A protein surface that mixes oily and charged side chains poses an awkward chemical problem: a partner must cover the hydrocarbon without stranding a charge away from water. The site here, on the plasmid mobilization relaxosome protein MobC from Blautia, was such a surface, largely helical, with leucines and isoleucines among lysines and glutamates.

The target sequence was: METNRIYTVKARLTPEEYKIFCEHVQGSNRPKNKSNYIRECIFSEDIQRSTAVARELKNLNFQIRKIGVLINQIAASANRGVWYPGDTELVLSKLQEVKDLVERFKEDLKEL

The starting binder, an 83-residue miniprotein, was: QESEQRIIQLLIEILAELFDAAEEAEDEDSEFSKDLVETMGGIDIVKLAKLAKDNPELREAAEQIKDKYTELYEELEEEEEEQ

The two are predicted to dock like this:
């Protein structure tokens, strides 16, 4: 057990949240210690997995939004019958980058 | 042209992978599903399907993605009504 815990984090709870928190502390399998309960929750495997998945999904969404702008340009150009050579190659390059990121993301999910 | 068809093919493949990911994360992170629906709302998949008119496989795949988008959009609307 580490003996030098030197960081403190605080959060305010609504009356209903505090009631639920206290009920969970009292019902825990370990001694009724709010700090022990908080650490068990924060370092649980479920929370660590959920946090990692959420972070990867947010990275993916950022790339999707960048791609959405490019896709709208392609659709507009196609409707006008005008294609600029540099735009097509740029879009192909960006789409390949996004495809590689999605494949890597799906591989990372399998390891969680 | 061929370059345009390859762009449409890559886009369809990416969108299919994104909806697969949304299904895996649906219960854990509704923010991902909302961001995907918002992004798809900015993409005119019908125009892209018209560009693939001479390729029935790409057109069929685009129609499947449109169906998945509609299902996810309706599920998110139902969740908001329940709140």

All structures and binding outcomes were computed, and none was measured. Each variant was built on the best design so far, called the reference, and compared with it. The first reference was the starting binder, which had no reliable predicted position on MobC.

The first variant changed glutamate 4 to aspartate and isoleucine 14 to histidine in the binder's first helix, and was predicted to bind worse. Neither design settled on the target, so contacts offered no explanation.

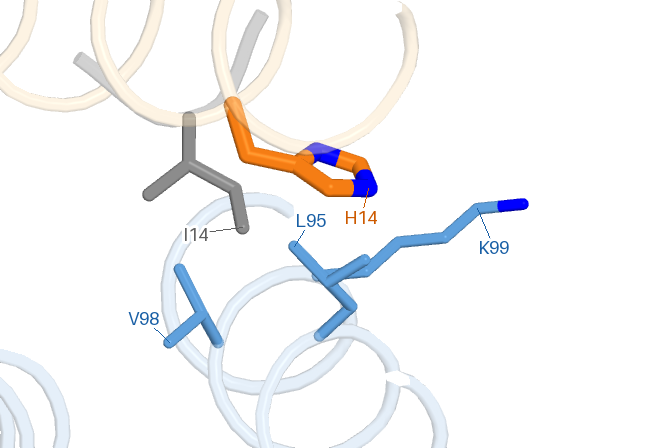
Isoleucine 14 to histidine near the target's Leu95, Val98 and Lys99, with the old side chain gray, the new one orange and target residues blue. Only one of the repeated predictions is pictured each time, with dashes for its possible hydrogen bonds; a bond that most other predictions lack is treated as absent in the text.

Isoleucine 7 to tyrosine in the first helix, with lysine 47 to glutamate in the third, reduced predicted engagement. One replacement added bulk and the other reversed a charge, but without a dependable pose their effects could not be traced.

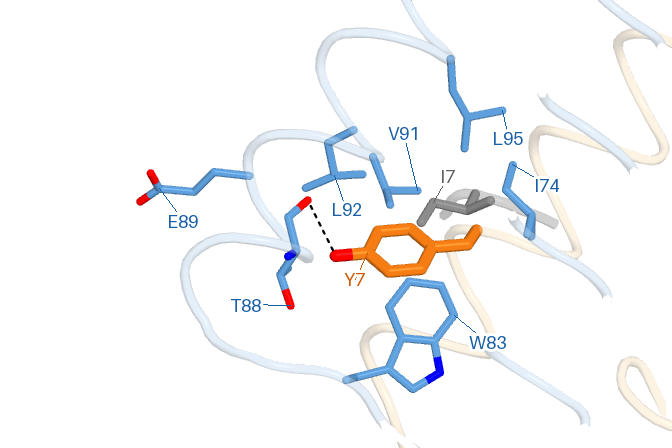
Isoleucine 7 to tyrosine, with target residues including Trp83, Thr88 and Val91.

Glutamate 24 to arginine came next, and the binder was expected to bind about as before. This charge reversal in the first helix left its placement uncertain and was not kept.

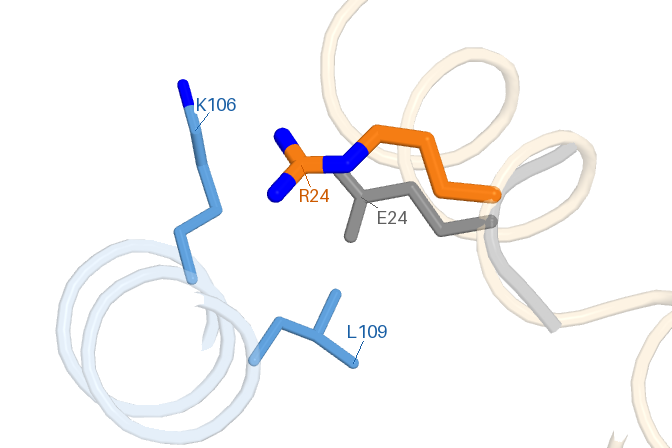
Glutamate 24 to arginine beside the target's Lys106 and Leu109.

With leucine 10 to phenylalanine and aspartate 20 to lysine in place, both in the first helix, the binder was predicted to bind worse. Again there was no trustworthy interface to interpret.

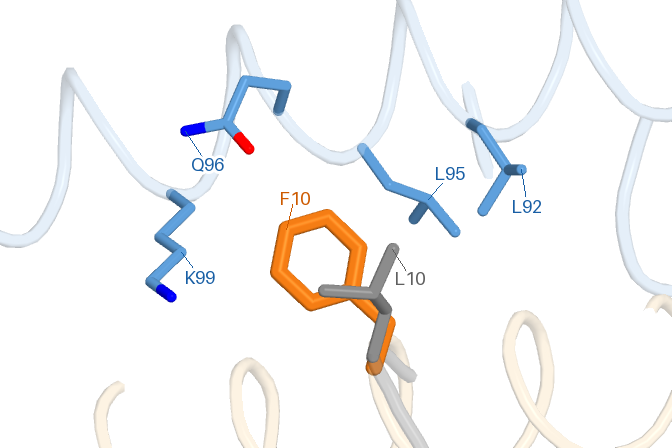
Leucine 10 to phenylalanine near the target's Leu92, Leu95, Gln96 and Lys99.

Glutamate 28 to glutamine improved predicted engagement, and this variant became the reference. The binder now took a definite position, with Gln28, at the end of its first helix, grazing the target's Leu109 and Leu112. A neutral amide may be easier to accommodate beside leucines than a carboxylate, though such light contact hardly explained the whole change.

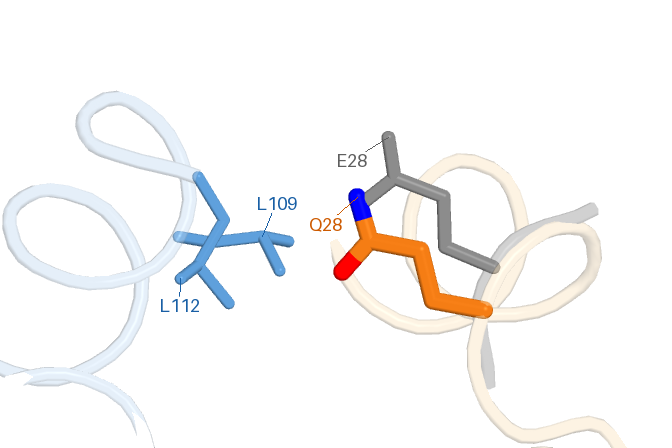
Glutamate 28 to glutamine by the target's Leu109 and Leu112, with the old binder laid onto the new pose.

The next variant carried glutamate 13 to lysine and leucine 51 to phenylalanine, and was expected to bind less readily. In the reference, the binder's Glu13 formed a salt bridge with the target's Lys99, and its third-helix Leu51 rested against the target's Ala78. The variant had no reliable pose. Lysine facing lysine could have been repulsive, or the ring could have crowded the site.

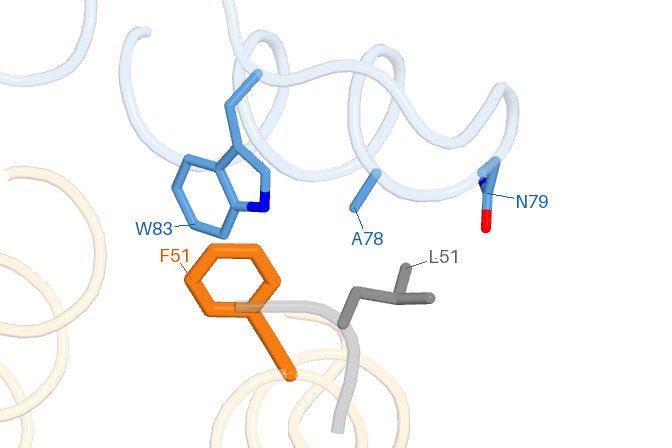
Leucine 51 to phenylalanine near the target's Ala78, Asn79 and Trp83, with the variant laid onto the earlier pose.

With leucine 36 to alanine in the second helix, predicted binding was worse. The binder's Leu36 had only brushed the target's Ile64, yet shortening it left the complex uncertain. Perhaps the leucine also supported the binder's own fold.

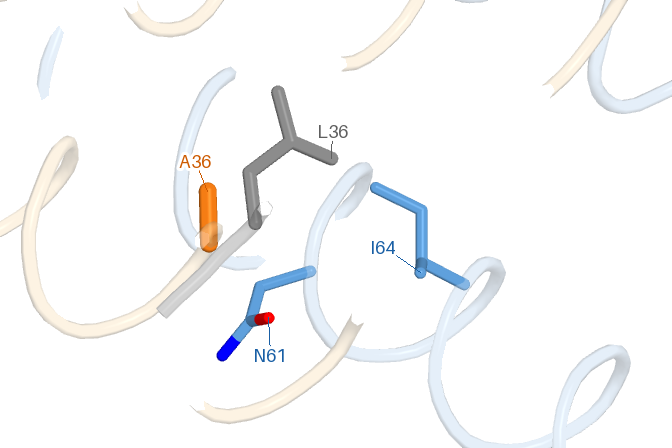
Leucine 36 to alanine near the target's Asn61 and Ile64.

Glutamate 4 to tyrosine together with leucine 11 to glutamine reduced computed engagement. The binder's Glu4 had lain against the target's Trp83, and its Leu11 against Ile71; afterward no clear pose remained. A polar amide is a poor match for isoleucine, although either replacement could have been responsible.

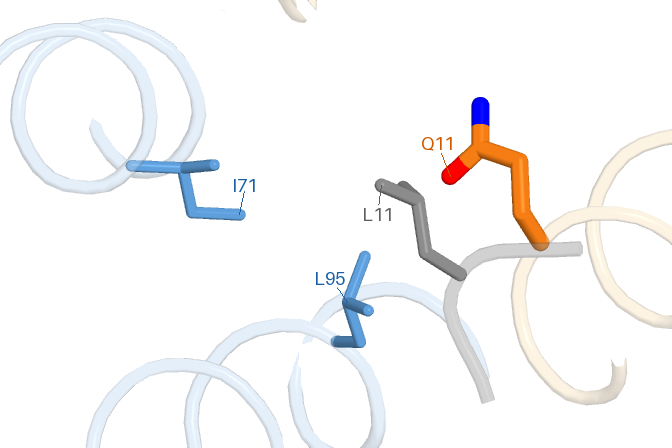
Leucine 11 to glutamine beside the target's Ile71 and Leu95.

After glutamate 17 to proline, the binder was predicted to bind less readily. Its Glu17 had leaned on the target's Val102 while sitting near the like-charged Glu103. Proline removed that charge, but it also lacks the backbone hydrogen a helix needs, which may explain why the pose became unreliable.

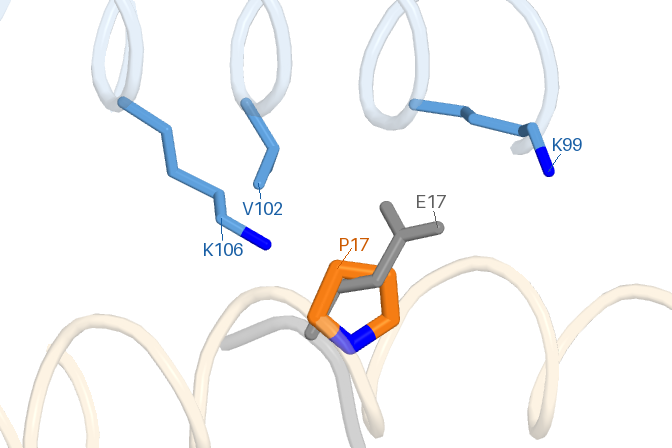
Glutamate 17 to proline near the target's Lys99, Val102 and Lys106, with the variant laid onto the earlier pose.

With leucine 11 to valine and glutamate 17 to lysine, the binder was modelled as binding worse. Its placement again became doubtful. Valine may have fallen short of the target's Ile71, while lysine, though complementary to Glu103, would also have faced the target's nearby lysines.

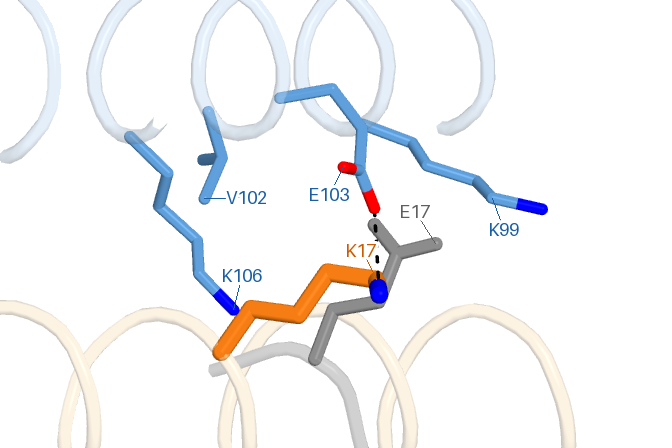
Glutamate 17 to lysine among the target's Lys99, Val102, Glu103 and Lys106.

Leucine 10 to methionine gave predicted engagement comparable to the reference and was not kept. Both side chains nestled against the target's Leu95, suggesting that either flexible, oily residue would serve. Elsewhere, the binder's Gln28 settled more closely against Leu112.

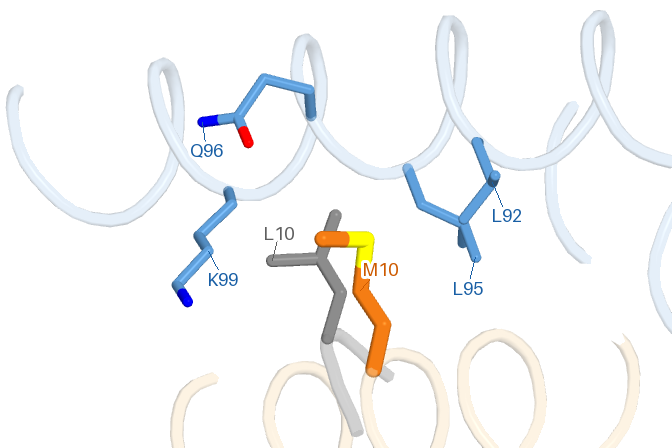
Leucine 10 to methionine with the target's Leu92, Leu95, Gln96 and Lys99.

Following phenylalanine 32 to glutamate in the second helix, the binder was expected to bind as before, and the reference stayed. The ring had touched the target's Leu57; glutamate reached Ala54, Leu57 and Lys58. The binder also gained contact from Ala21 to Lys106 and from Leu36 to Leu60, while its Ile7 left Thr88. An aromatic ring appeared unnecessary here.

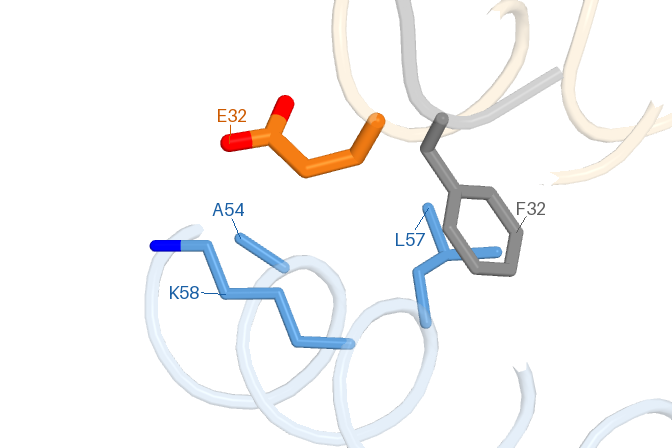
Phenylalanine 32 to glutamate by the target's Ala54, Leu57 and Lys58, with the old binder laid onto the new pose.

With glutamate 13 to histidine and leucine 51 to proline, predicted binding was about the same, so neither was retained. The salt bridge to the target's Lys99 and the contact with Ala78 both vanished. Meanwhile the binder's Phe32 met Ile64 and its Asp35 hydrogen-bonded to Asn61. These gains may have compensated, but neither lost contact seemed indispensable.

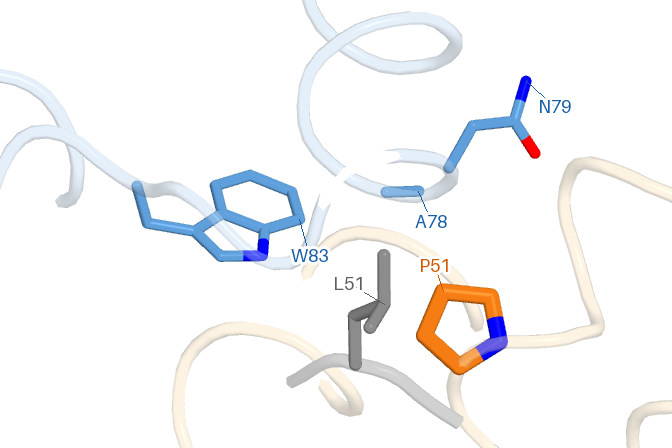
Leucine 51 to proline near the target's Ala78, Asn79 and Trp83.

Glutamate 4 to tyrosine, this time alone, reduced predicted engagement. An aromatic partner for the target's Trp83 might seem attractive, yet the pose lost its definition, perhaps because the ring was too bulky. This replacement was therefore harmful in the model even without a change at binder position 11.

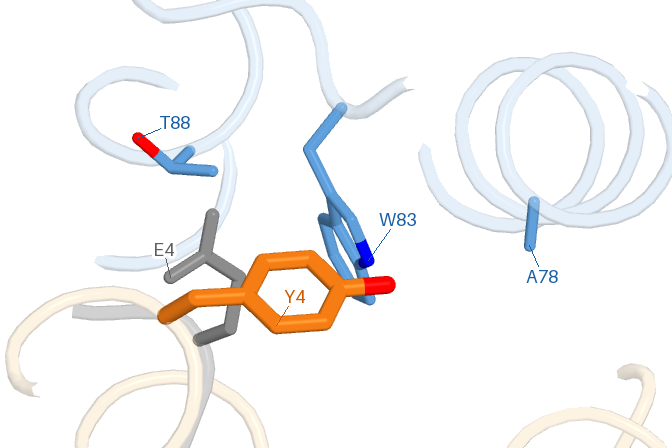
Glutamate 4 to tyrosine near the target's Ala78, Trp83 and Thr88, with the variant laid onto the earlier pose.

Lysine 47 to leucine left the binder expected to bind much as before. Lysine had skimmed the target's Asn79, whereas leucine sat against Ala75, and the binder's Ala25 also met Leu109. The added hydrophobic contact brought no clear benefit, and the reference was unchanged.

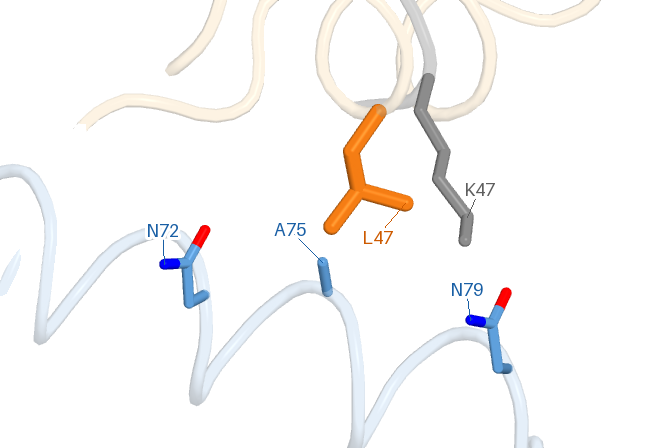
Lysine 47 to leucine by the target's Asn72, Ala75 and Asn79, with the old binder laid onto the new pose.

With glutamate 13 to aspartate and phenylalanine 32 to valine in place, the binder was predicted to bind far better, and this became the reference. The shorter Asp13 gave up the salt bridge and only grazed the target's Lys99, while Val32 kept the contact with Leu57. Elsewhere, the binder's Ser3 met Thr88, its Arg6 formed a salt bridge with Glu89, and its Leu11 reached Ile67, although Leu51 left Ala78. Smaller side chains may have let the first helix seat better, but neither replacement was tested alone.

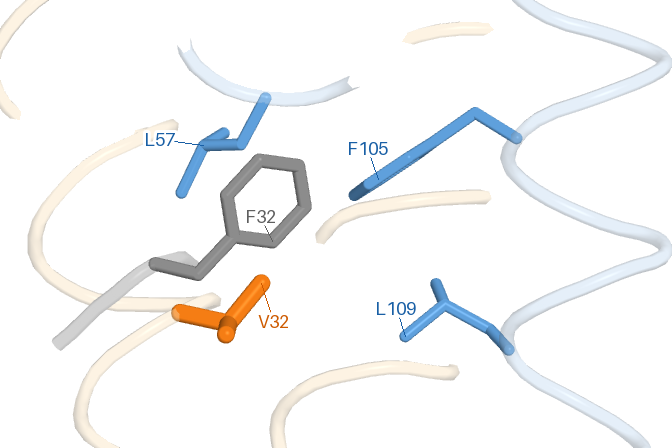
Phenylalanine 32 to valine with the target's Leu57, Phe105 and Leu109, the old binder laid onto the new pose.

Leucine 11 to asparagine with glutamate 24 to aspartate sharply reduced predicted engagement. The binder's Leu11 had been tucked among the target's Ile67, Ile71 and Leu95, while its Glu24 lay at the fringe of Lys106 and Lys110. No convincing pose survived. Placing a short polar group in that oily cluster was the likelier cause, though it was not isolated.

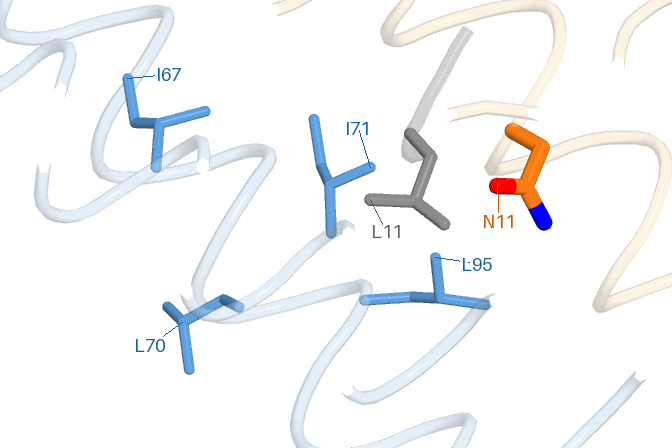
Leucine 11 to asparagine among the target's Ile67, Leu70, Ile71 and Leu95.

After serine 3 to alanine, the binder was expected to bind far less readily. Alanine still touched the target's Thr88, but the binder's Arg6 lost its salt bridge to Glu89, Ile14 left Ile67, and Glu17 left Val102. The hydroxyl may have helped position the start of the helix; the local contact alone did not explain so large an effect.

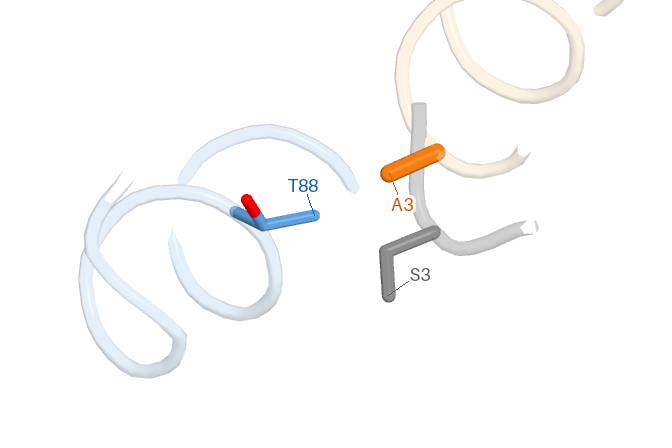
Serine 3 to alanine beside the target's Thr88.

The best design overall carried glutamate 28 to glutamine, glutamate 13 to aspartate and phenylalanine 32 to valine. It was predicted to bind far better than the start, with a confidently modelled interface.

Its sequence was: QESEQRIIQLLIDILAELFDAAEEAEDQDSEVSKDLVETMGGIDIVKLAKLAKDNPELREAAEQIKDKYTELYEELEEEEEEQ

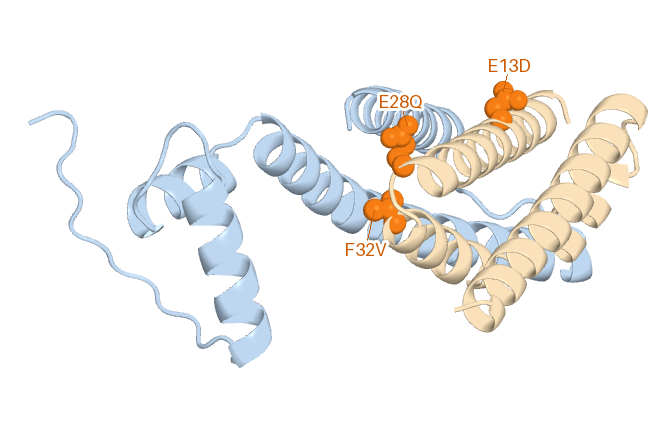
The final complex, with the target pale blue, the binder pale orange and side chains that differ from the start as orange spheres.

The predictions favored a binder whose first helix laid an aliphatic stripe, Ile7, Leu10, Leu11, Ile14 and Leu18, along the target's hydrophobic face, including Ile67, Ile71, Leu92, Leu95 and Val102. Methionine was tolerated at binder position 10, while every variant replacing Leu11 fared worse, always alongside another replacement. The binder's Val32, Leu36, Met40 and Ile43 covered the target's Leu57 and Ile64, and its Leu48 and Leu51 covered the stretch from Ile71 to Ala75.

Around this core, the modelled interface paired the binder's Arg6 with the target's Glu89, its Glu17 and Asp20 with Lys106, and its Asp35 and Thr39 with Asn61 through hydrogen bonds. The predictions also favored serine at binder position 3, neutral glutamine at 28, and the compact pair of aspartate at 13 and valine at 32. They argued against tyrosine at 4, proline at 17, alanine at 3 or 36 and, less certainly, short or polar side chains at 11.